The target is a reverse transcriptase-like protein from an Actinomycetes bacterium, or possibly one domain of it. Its site combines strands and an acidic loop with a neighboring helix and the loop leading into it.

Target sequence: MEVDLCRLLRQAPARPDRQPVVVVVRLFTDGGARGNPGPAAYAYVLEREDGEVLASEGRAIGVATNNVAEYSGLVEGLRKAIELGLTHVELVSDSELMVKQMRGEYRVKNEGLKELFLEASRLARTVGTVEYRHVRREQNKLADQLVNDALDAAE

Starting nanobody (VHH): QVQLQESGGGLVQAGGSLRLSCAASGTTISNYAMGWYRQAPGKQREWVAGILTDGNTSYADFVKGRFTISRDNAKNTVFLQMNSLKPEDTAVYYCNRFRAMNFEPLDPWGKGTQVTVSS

The two are predicted to dock like this:
């Protein structure tokens, strides 16, 4: 019943031309502080696979740690993804710690980060499908520039 | 069909200026990060300058203070103002859309415009 049923269902009145390929949108995030803690900012960029930028933001957040800034970018990026109605997002970050924590590979022990981690997890479930990929800093250049621009603008 | 057409190159003496233009069709440049690249004979193509969707600009170290990227979204056109030109700036110059992640250029390329700086 497995393979033959699948072939029979393909002959049903379903409209395959109305089932487009799921377009994966990449969510690039970054965060940093000048000092740890120090003046901090986050950024996110939502980019389609063809390079179109759907949304981006860099924002100063006052004095925070590097890890708080990183999670802030993730939280705000996921909120924007939900606002845009995206349901499948690949998160790209140069924070190996955050990526492993969001994959469930590392525990979040810090109480200040735990609240951000729980909010990011809730937002990711609201999106639907969120995949997490760690990249080197050279592969996250626009998000990094937006963080630096936000810090420079705040002094 | 995305098409990019660069213009404004030419022969100029060291210390001179040129303004390059890049007209785009088949794409809306305001939705993309746009950049200029150059390639000298026998060398690899190198990124020169970029302008992001929020209007922020970025420059390779070897052109900082001398070159200015800008764009006119209504005309779907990108510009590169090149001042204080040096013989080392001699190359074919291309505009392109680039990926936010790593400044990787997207297909297609235009034909480019030759800039020749004499000493």
């Amino acid at each position: 019943m497995e393979v033959d049923l699948c072939r029979l269902l393909r002959q049903a009145p379903a409209r395959p031309d109305r089932q487009p390929v799921v377009v994966v949108v990449r969510l690039f995030t970054d965060g940093g502080a000048r000092g740890n803690p120090g003046p901090a900012a986050y950024a996110y960029v939502l980019e389609r696979e063809d390079g179109e930028v759907l949304a981006s933001e860099g924002r100063a957040i006052g004095v925070a740690t590097n890890n708080v800034a990183e999670y802030s970018g993730l939280v705000e990026g996921l909120r924007k993804a939900i606002e845009l109605g995206l349901t499948h997002v690949e998160l790209v970050s140069d924070s190996e710690l955050m990526v492993k924590q969001m994959r469930g590979e590392y525990r979040v022990k810090n109480e200040g980060l735990k609240e951000l981690f729980l909010e990011a997890s809730r937002l990711a479930r609201t999106v639907g499908t969120v995949e997490y990929r760690h990249v080197r800093r050279e592969q996250n250049k626009l998000a990094d520039q937006l963080v630096n621009d936000a810090l420079d603008a705040a002094e | 069909q995305v098409q990019l057409q660069e213009s404004g190159g030419g022969l100029v003496q060291a210390g001179g200026s040129l303004r390059l233009s890049c007209a785009a069709s088949g794409t809306t440049i305001s939705n993309y990060a746009m950049g200029w690249y150059r390639q000298a004979p026998g060398k690899q193509r190198e990124w020169v300058a970029g302008i992001l969707t929020d209007g922020n600009t970025s420059y390779a170290d070897f052109v900082k203070g001398r070159f200015t990227i800008s764009r006119d979204n209504a005309k779907n056109t990108v510009f590169l103002q090149m001042n204080s030109l040096k013989p080392e700036d001699t190359a074919v110059y291309y505009c392109n859309r680039f990926r936010a992640m790593n400044f990787e250029p997207l297909d297609p390329w235009g034909k480019g415009t030759q800039v020749t700086v004499s000493s």

All structures were modelled, and every outcome came from a computed assessment of the interface, not a measurement. Numbering is sequential along each chain, and residues belong to the binder unless assigned to the target.

Initially, CDR1 lay against target Gly51 to Val53, and CDR2 touched target Val53 and Leu142. In CDR3, Ala100 and Met101 formed backbone hydrogen bonds with target Asn140 to Leu142. Each trial mutated the best design so far, called the template.

## Trial 1: T57L/S58H/F103A

T57L/S58H/F103A ranked about level with the template, which was retained. His58 packed against target Gln145 and hydrogen-bonded to target Asp149, whereas Ala103 gave up most of phenylalanine's contact with target Lys141. Position 57 made no steady contact either way. A gain and a loss may have cancelled.

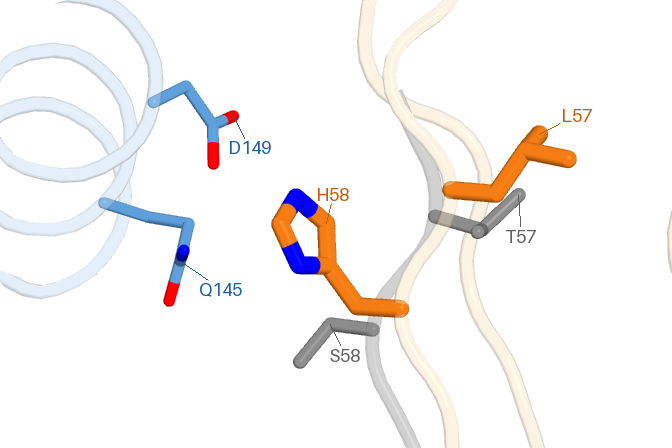
S58H and T57L with target Gln145 and Asp149, showing old side chains in gray, new ones in orange and target residues in blue. In every panel, a dashed line is a polar contact in that particular model; the text counts only contacts that most of the models share.

## Trial 2: N31A/T57N/N102V

Predicted binding was far weaker with N31A/T57N/N102V, and the variant could not be placed reliably. Asn31 had rested against target Glu52, while Thr57 and Asn102 had made little contact. Lost CDR1 packing may have mattered, but no mutation was isolated.

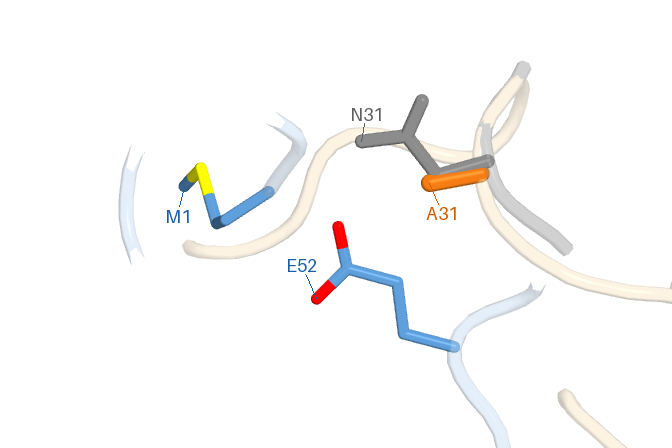
N31A with target Met1 and Glu52.

## Trial 3: A100Q

A100Q ranked worse and left the binding mode uncertain. Ala100 had nestled against target Val45 and Leu142, its backbone bonded to target Glu47 and Leu142. So close an approach probably left too little room for glutamine.

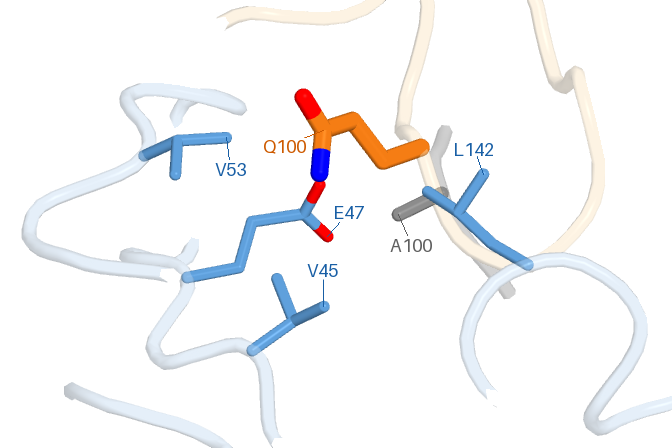
A100Q among target Val45, Glu47, Val53 and Leu142.

## Trial 4: T53S/S58T

T53S/S58T was far superior by the score and became the template. Ser53 replaced packing against target Val53 with a hydrogen bond to its backbone. Where Ser58 had only grazed target Gln145, threonine, with its extra methyl group, packed against it and hydrogen-bonded to target Asp149. Arg99 also gained a salt bridge to target Glu47. Both hydroxyls seemed better placed, though their contributions could not be separated.

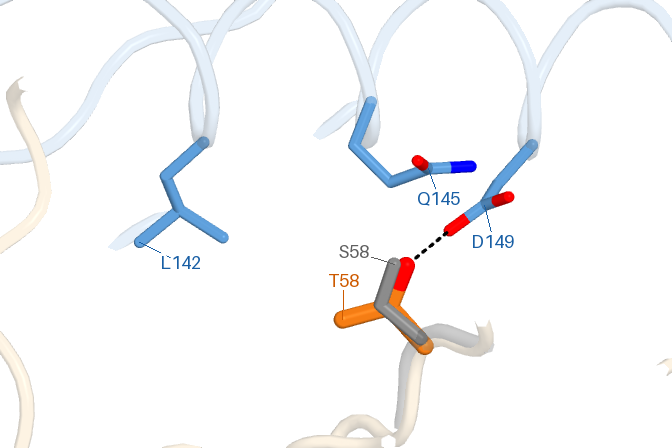
S58T with target Leu142, Gln145 and Asp149, the old binder superimposed on the new pose.

## Trial 5: D54N

D54N was computed to be unfavorable. Asn54 kept aspartate's hydrogen bond to target Ser56 and added one to its backbone. However, the Arg99 salt bridge disappeared, as did the backbone bonds from Ala100 to target Leu142 and Met101 to target Asn140. These CDR3 losses plausibly outweighed the local gain.

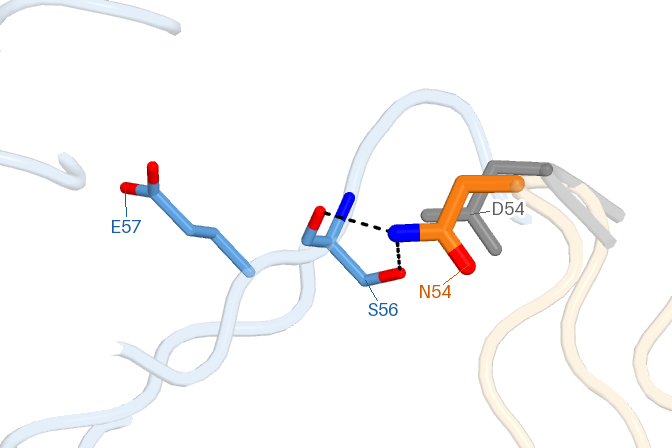
D54N beside target Ser56 and Glu57.

## Trial 6: N31K/F103E

N31K/F103E was expected to hurt. Lys31 preserved the contacts with target Glu52 and Val53, but Glu103 scarcely reached target Lys141 and Leu142, where phenylalanine had packed. The CDR3 bonds lost in trial 5 vanished again. A complementary charge near the target lysine seemed a poor substitute for a ring.

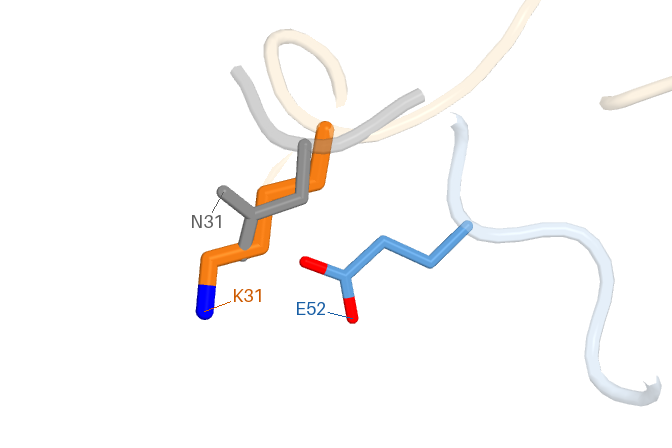
N31K beside target Glu52.

## Trial 7: T58S/M101V

T58S/M101V ranked far worse. Ser58 still bonded to target Asp149 but no longer packed against target Gln145, and the Arg99 salt bridge was lost. Val101 retained methionine's backbone bonds and its contacts with target Phe28 and Gln139. The missing methyl or valine's branching may have contributed, but the contacts did not fully explain so large a drop.

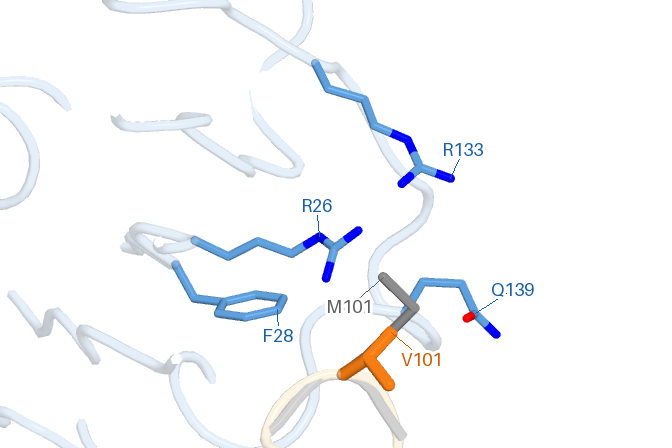
M101V with target Arg26, Phe28, Arg133 and Gln139.

## Trial 8: N102G

With N102G, predicted binding was weaker. Asn102 had only brushed the target, and glycine gained a backbone bond to target Gln139, yet the same CDR3 bonds were lost as in trial 5. Glycine's flexibility may have let the loop settle differently.

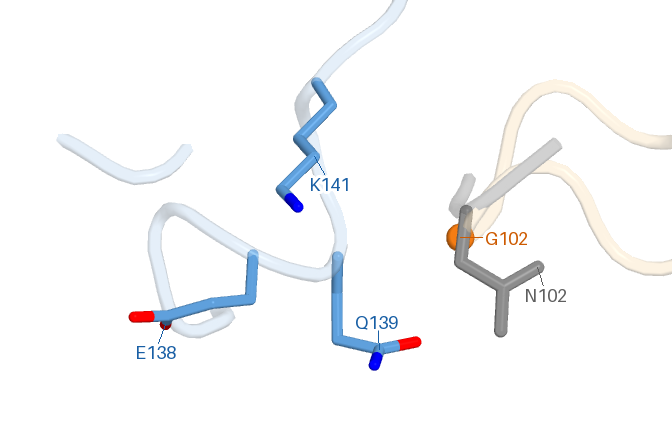
N102G near target Glu138, Gln139 and Lys141.

## Trial 9: N31R/M101S/L106Y

N31R/M101S/L106Y was computed to be favorable and was carried forward. Arg31 added a salt bridge to target Glu52 in the acidic loop, and Tyr106 packed against target Gly51, which leucine had hardly reached. Ser101 lost packing with target Gln139 but kept target Phe28 and the backbone bonds. No mutation could be credited alone. Arg99 lost its bonds to target Glu47 and Glu49, suggesting that they were dispensable.

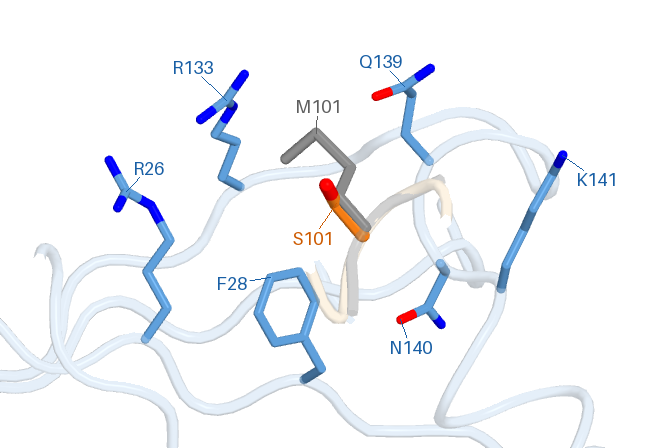
M101S with target Arg26, Phe28, Arg133 and Gln139 to Lys141.

## Trial 10: D54F/F98L

D54F/F98L was far inferior by the score. Phe54 traded aspartate's hydrogen bonds with target Ser56 for packing against target Leu54 and Ala55. Leu98 lost the aromatic contact with target Leu142 and merely skimmed target Glu47. Either loss could have outweighed the new nonpolar contact.

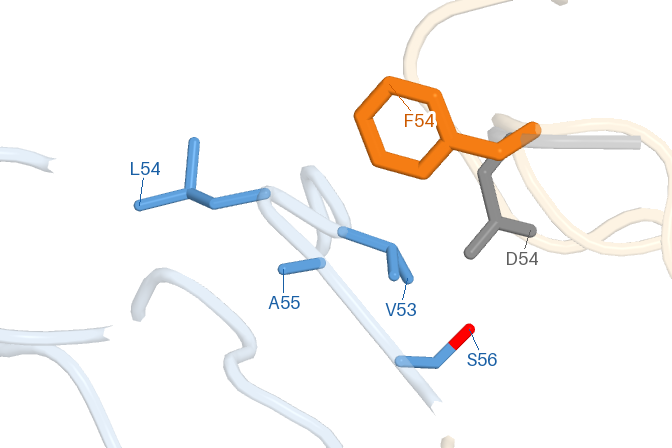
D54F alongside target Val53 to Ser56.

## Trial 11: F103W

F103W ranked worse. Tryptophan kept the contacts with target Lys141 and Leu142 and reached target Gln145, but Leu52 lost its packing against target Leu146. The larger ring may have nudged the binder out of its fit along the helix.

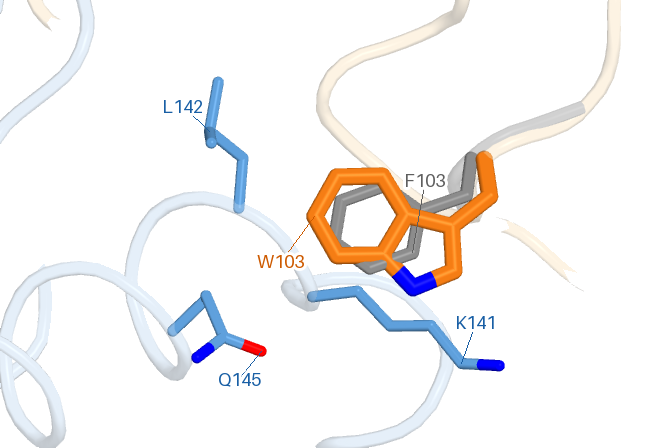
F103W with target Lys141, Leu142 and Gln145.

## Trial 12: A100E

A100E was computed to be strongly unfavorable, yielding no dependable complex. Alanine had packed against target Phe28 and Leu142. Glutamate would probably crowd this nonpolar space and bring negative charge close to target Glu47.

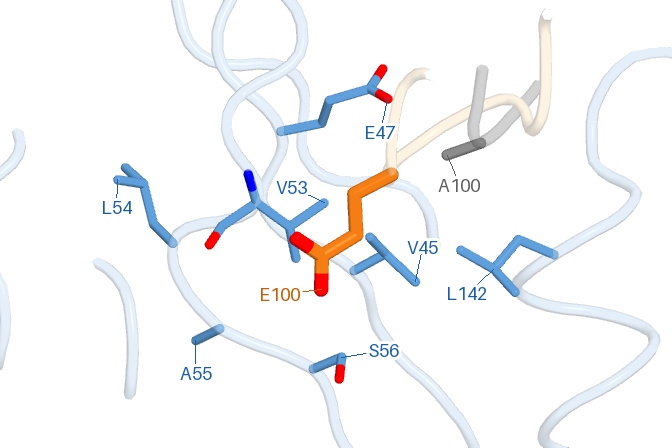
A100E superimposed on the earlier design's pose, with target Val45, Glu47, Val53 to Ser56 and Leu142.

## Trial 13: N56Y

Predicted binding was stronger with N56Y, which joined the template. Asn56 had hydrogen-bonded to target Ser56 on a strand. Tyrosine instead engaged the helix, packing against target Leu146 and Asp149 and hydrogen-bonding to the latter, while Thr58 gained a bond to target Gln145. A ring tipped with a hydroxyl apparently suited this partly nonpolar, partly acidic surface.

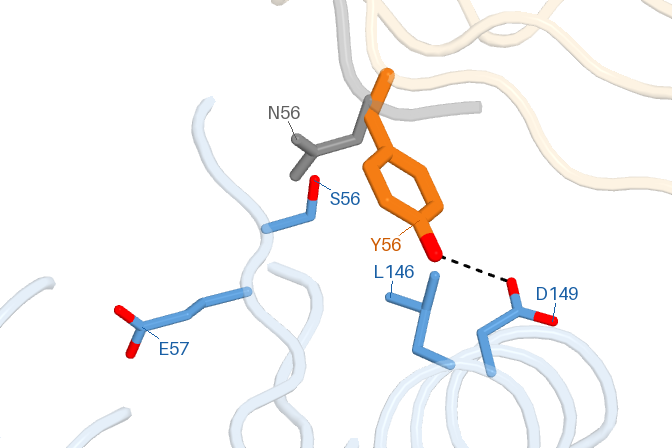
N56Y with target Ser56, Glu57, Leu146 and Asp149.

## Trial 14: R31K/N102E

R31K/N102E was inferior by the score. Lys31 matched arginine's contacts, which no longer included the salt bridge. Glu102 packed against target Gln139 without asparagine's hydrogen bond. Ser53 also lost packing with target Val53, and Tyr106 a bond to target Glu47, so several small losses may have accumulated.

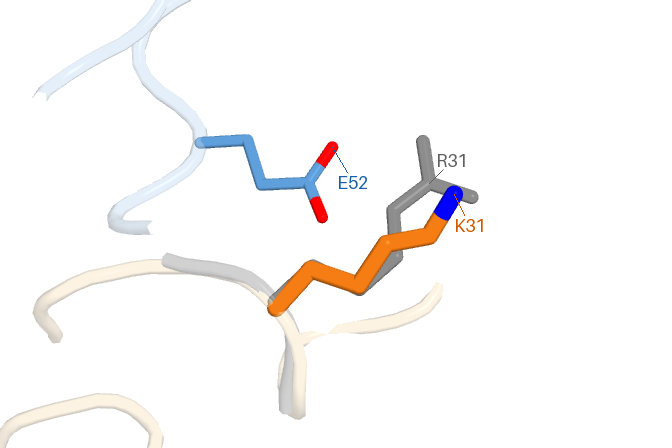
R31K beside target Glu52.

## Trial 15: R99S/F103P

R99S/F103P was expected to hurt greatly, and no reliable pose emerged. Arg99 had only grazed target Glu47, whereas Phe103 had packed against target Lys141 and Leu142. Proline, which removes that aromatic ring and constrains the backbone, was a plausible cause, although R99S could not be excluded.

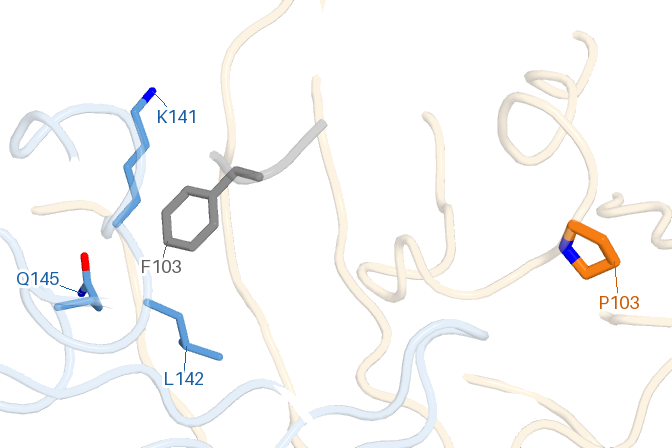
F103P superimposed on the earlier design's pose, with target Lys141, Leu142 and Gln145.

## Trial 16: F98W/A100W/S101W

F98W/A100W/S101W ranked far worse and could not be positioned with confidence. Between them, the original residues had packed against target Phe28 and Leu142 and paired with the target backbone. Three tryptophans were probably too bulky for that arrangement.

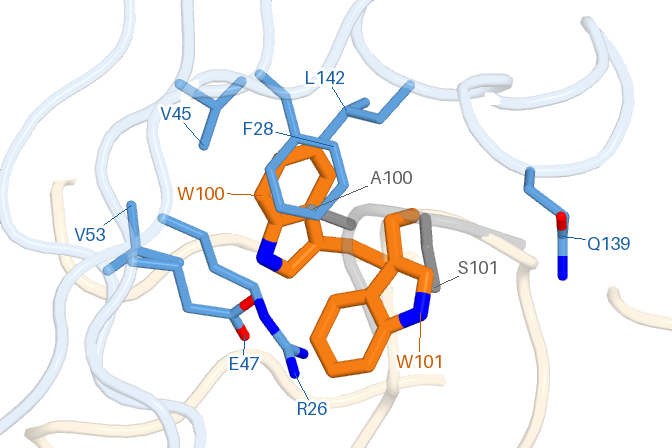
A100W and S101W with target Arg26, Phe28, Val45, Glu47, Val53, Gln139 and Leu142.

## Trial 17: F103N

F103N made predicted binding much weaker. Asparagine lost the packing against target Leu142 and barely met target Lys141. Bonds from Thr58 to target Gln145, Lys64 to target Asp152 and Tyr106 to target Glu47 also disappeared, suggesting that the phenyl ring helped seat the wider interface.

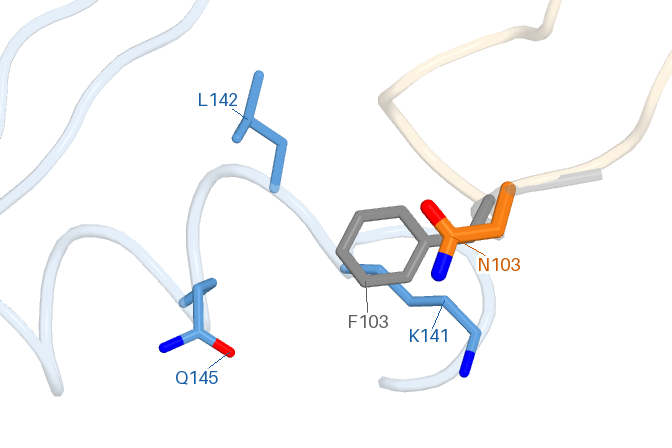
F103N with target Lys141, Leu142 and Gln145.

## Trial 18: A33S/S101K

A33S/S101K was computed to be highly unfavorable. Ser33, like alanine, made only marginal contact. Lys101 stayed against target Phe28 but lost the backbone bond to target Asn140. The pose shifted, costing CDR1 its hold on target Glu52 and Val53, perhaps to accommodate the long, charged lysine.

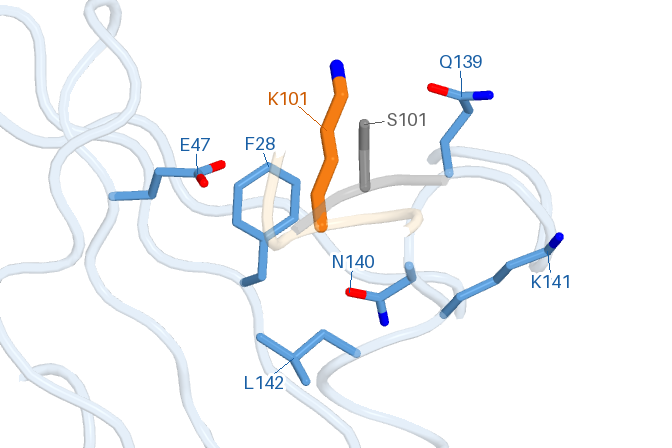
S101K with target Phe28, Glu47 and Gln139 to Leu142.

## The final design

The best design, from trial 13, carried N31R/T53S/N56Y/S58T/M101S/L106Y. It ranked far better than the start, and its interface was predicted with confidence.

Final sequence: QVQLQESGGGLVQAGGSLRLSCAASGTTISRYAMGWYRQAPGKQREWVAGILSDGYTTYADFVKGRFTISRDNAKNTVFLQMNSLKPEDTAVYYCNRFRASNFEPYDPWGKGTQVTVSS

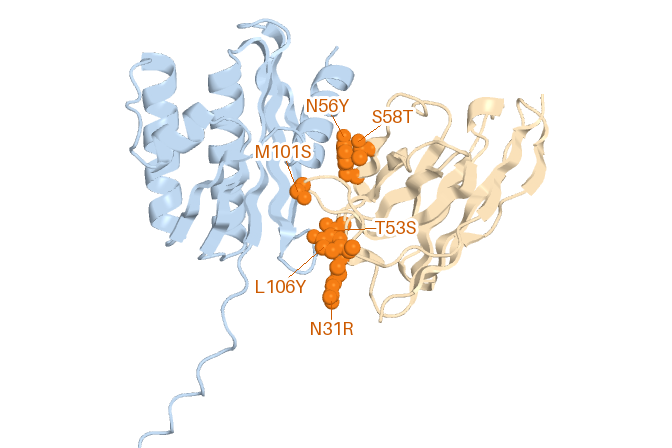
The final complex, with the target pale blue, the binder pale orange and side chains that differ from the start as orange spheres.

The predictions favored a CDR3 lying close enough to pair its backbone with target Asn140 to Leu142. That meant alanine at 100, serine or methionine at 101 and asparagine at 102, flanked by Phe98 and Phe103 against target Leu142. Along the helix, they favored side chains that both pack and hydrogen-bond: Tyr56 and Thr58 engaged target Gln145, Leu146 and Asp149, supported by Trp47, Leu52 and the salt bridges of Lys64. On the strand and loop side, the preferred set was a small hydroxyl at 53, aspartate at 54, and Arg31, Tyr32 and Tyr106 around target Gly51 and Glu52, although several of these choices were tested only in combination, or never varied.

The predictions disfavored larger residues at 100, asparagine at 54, glycine at 102, and either tryptophan or asparagine at 103. Combined mutations also cast doubt on valine, lysine and tryptophan at 101. A new local contact generally did not help when it came at the expense of the CDR3 backbone pairing or the packing along the helix.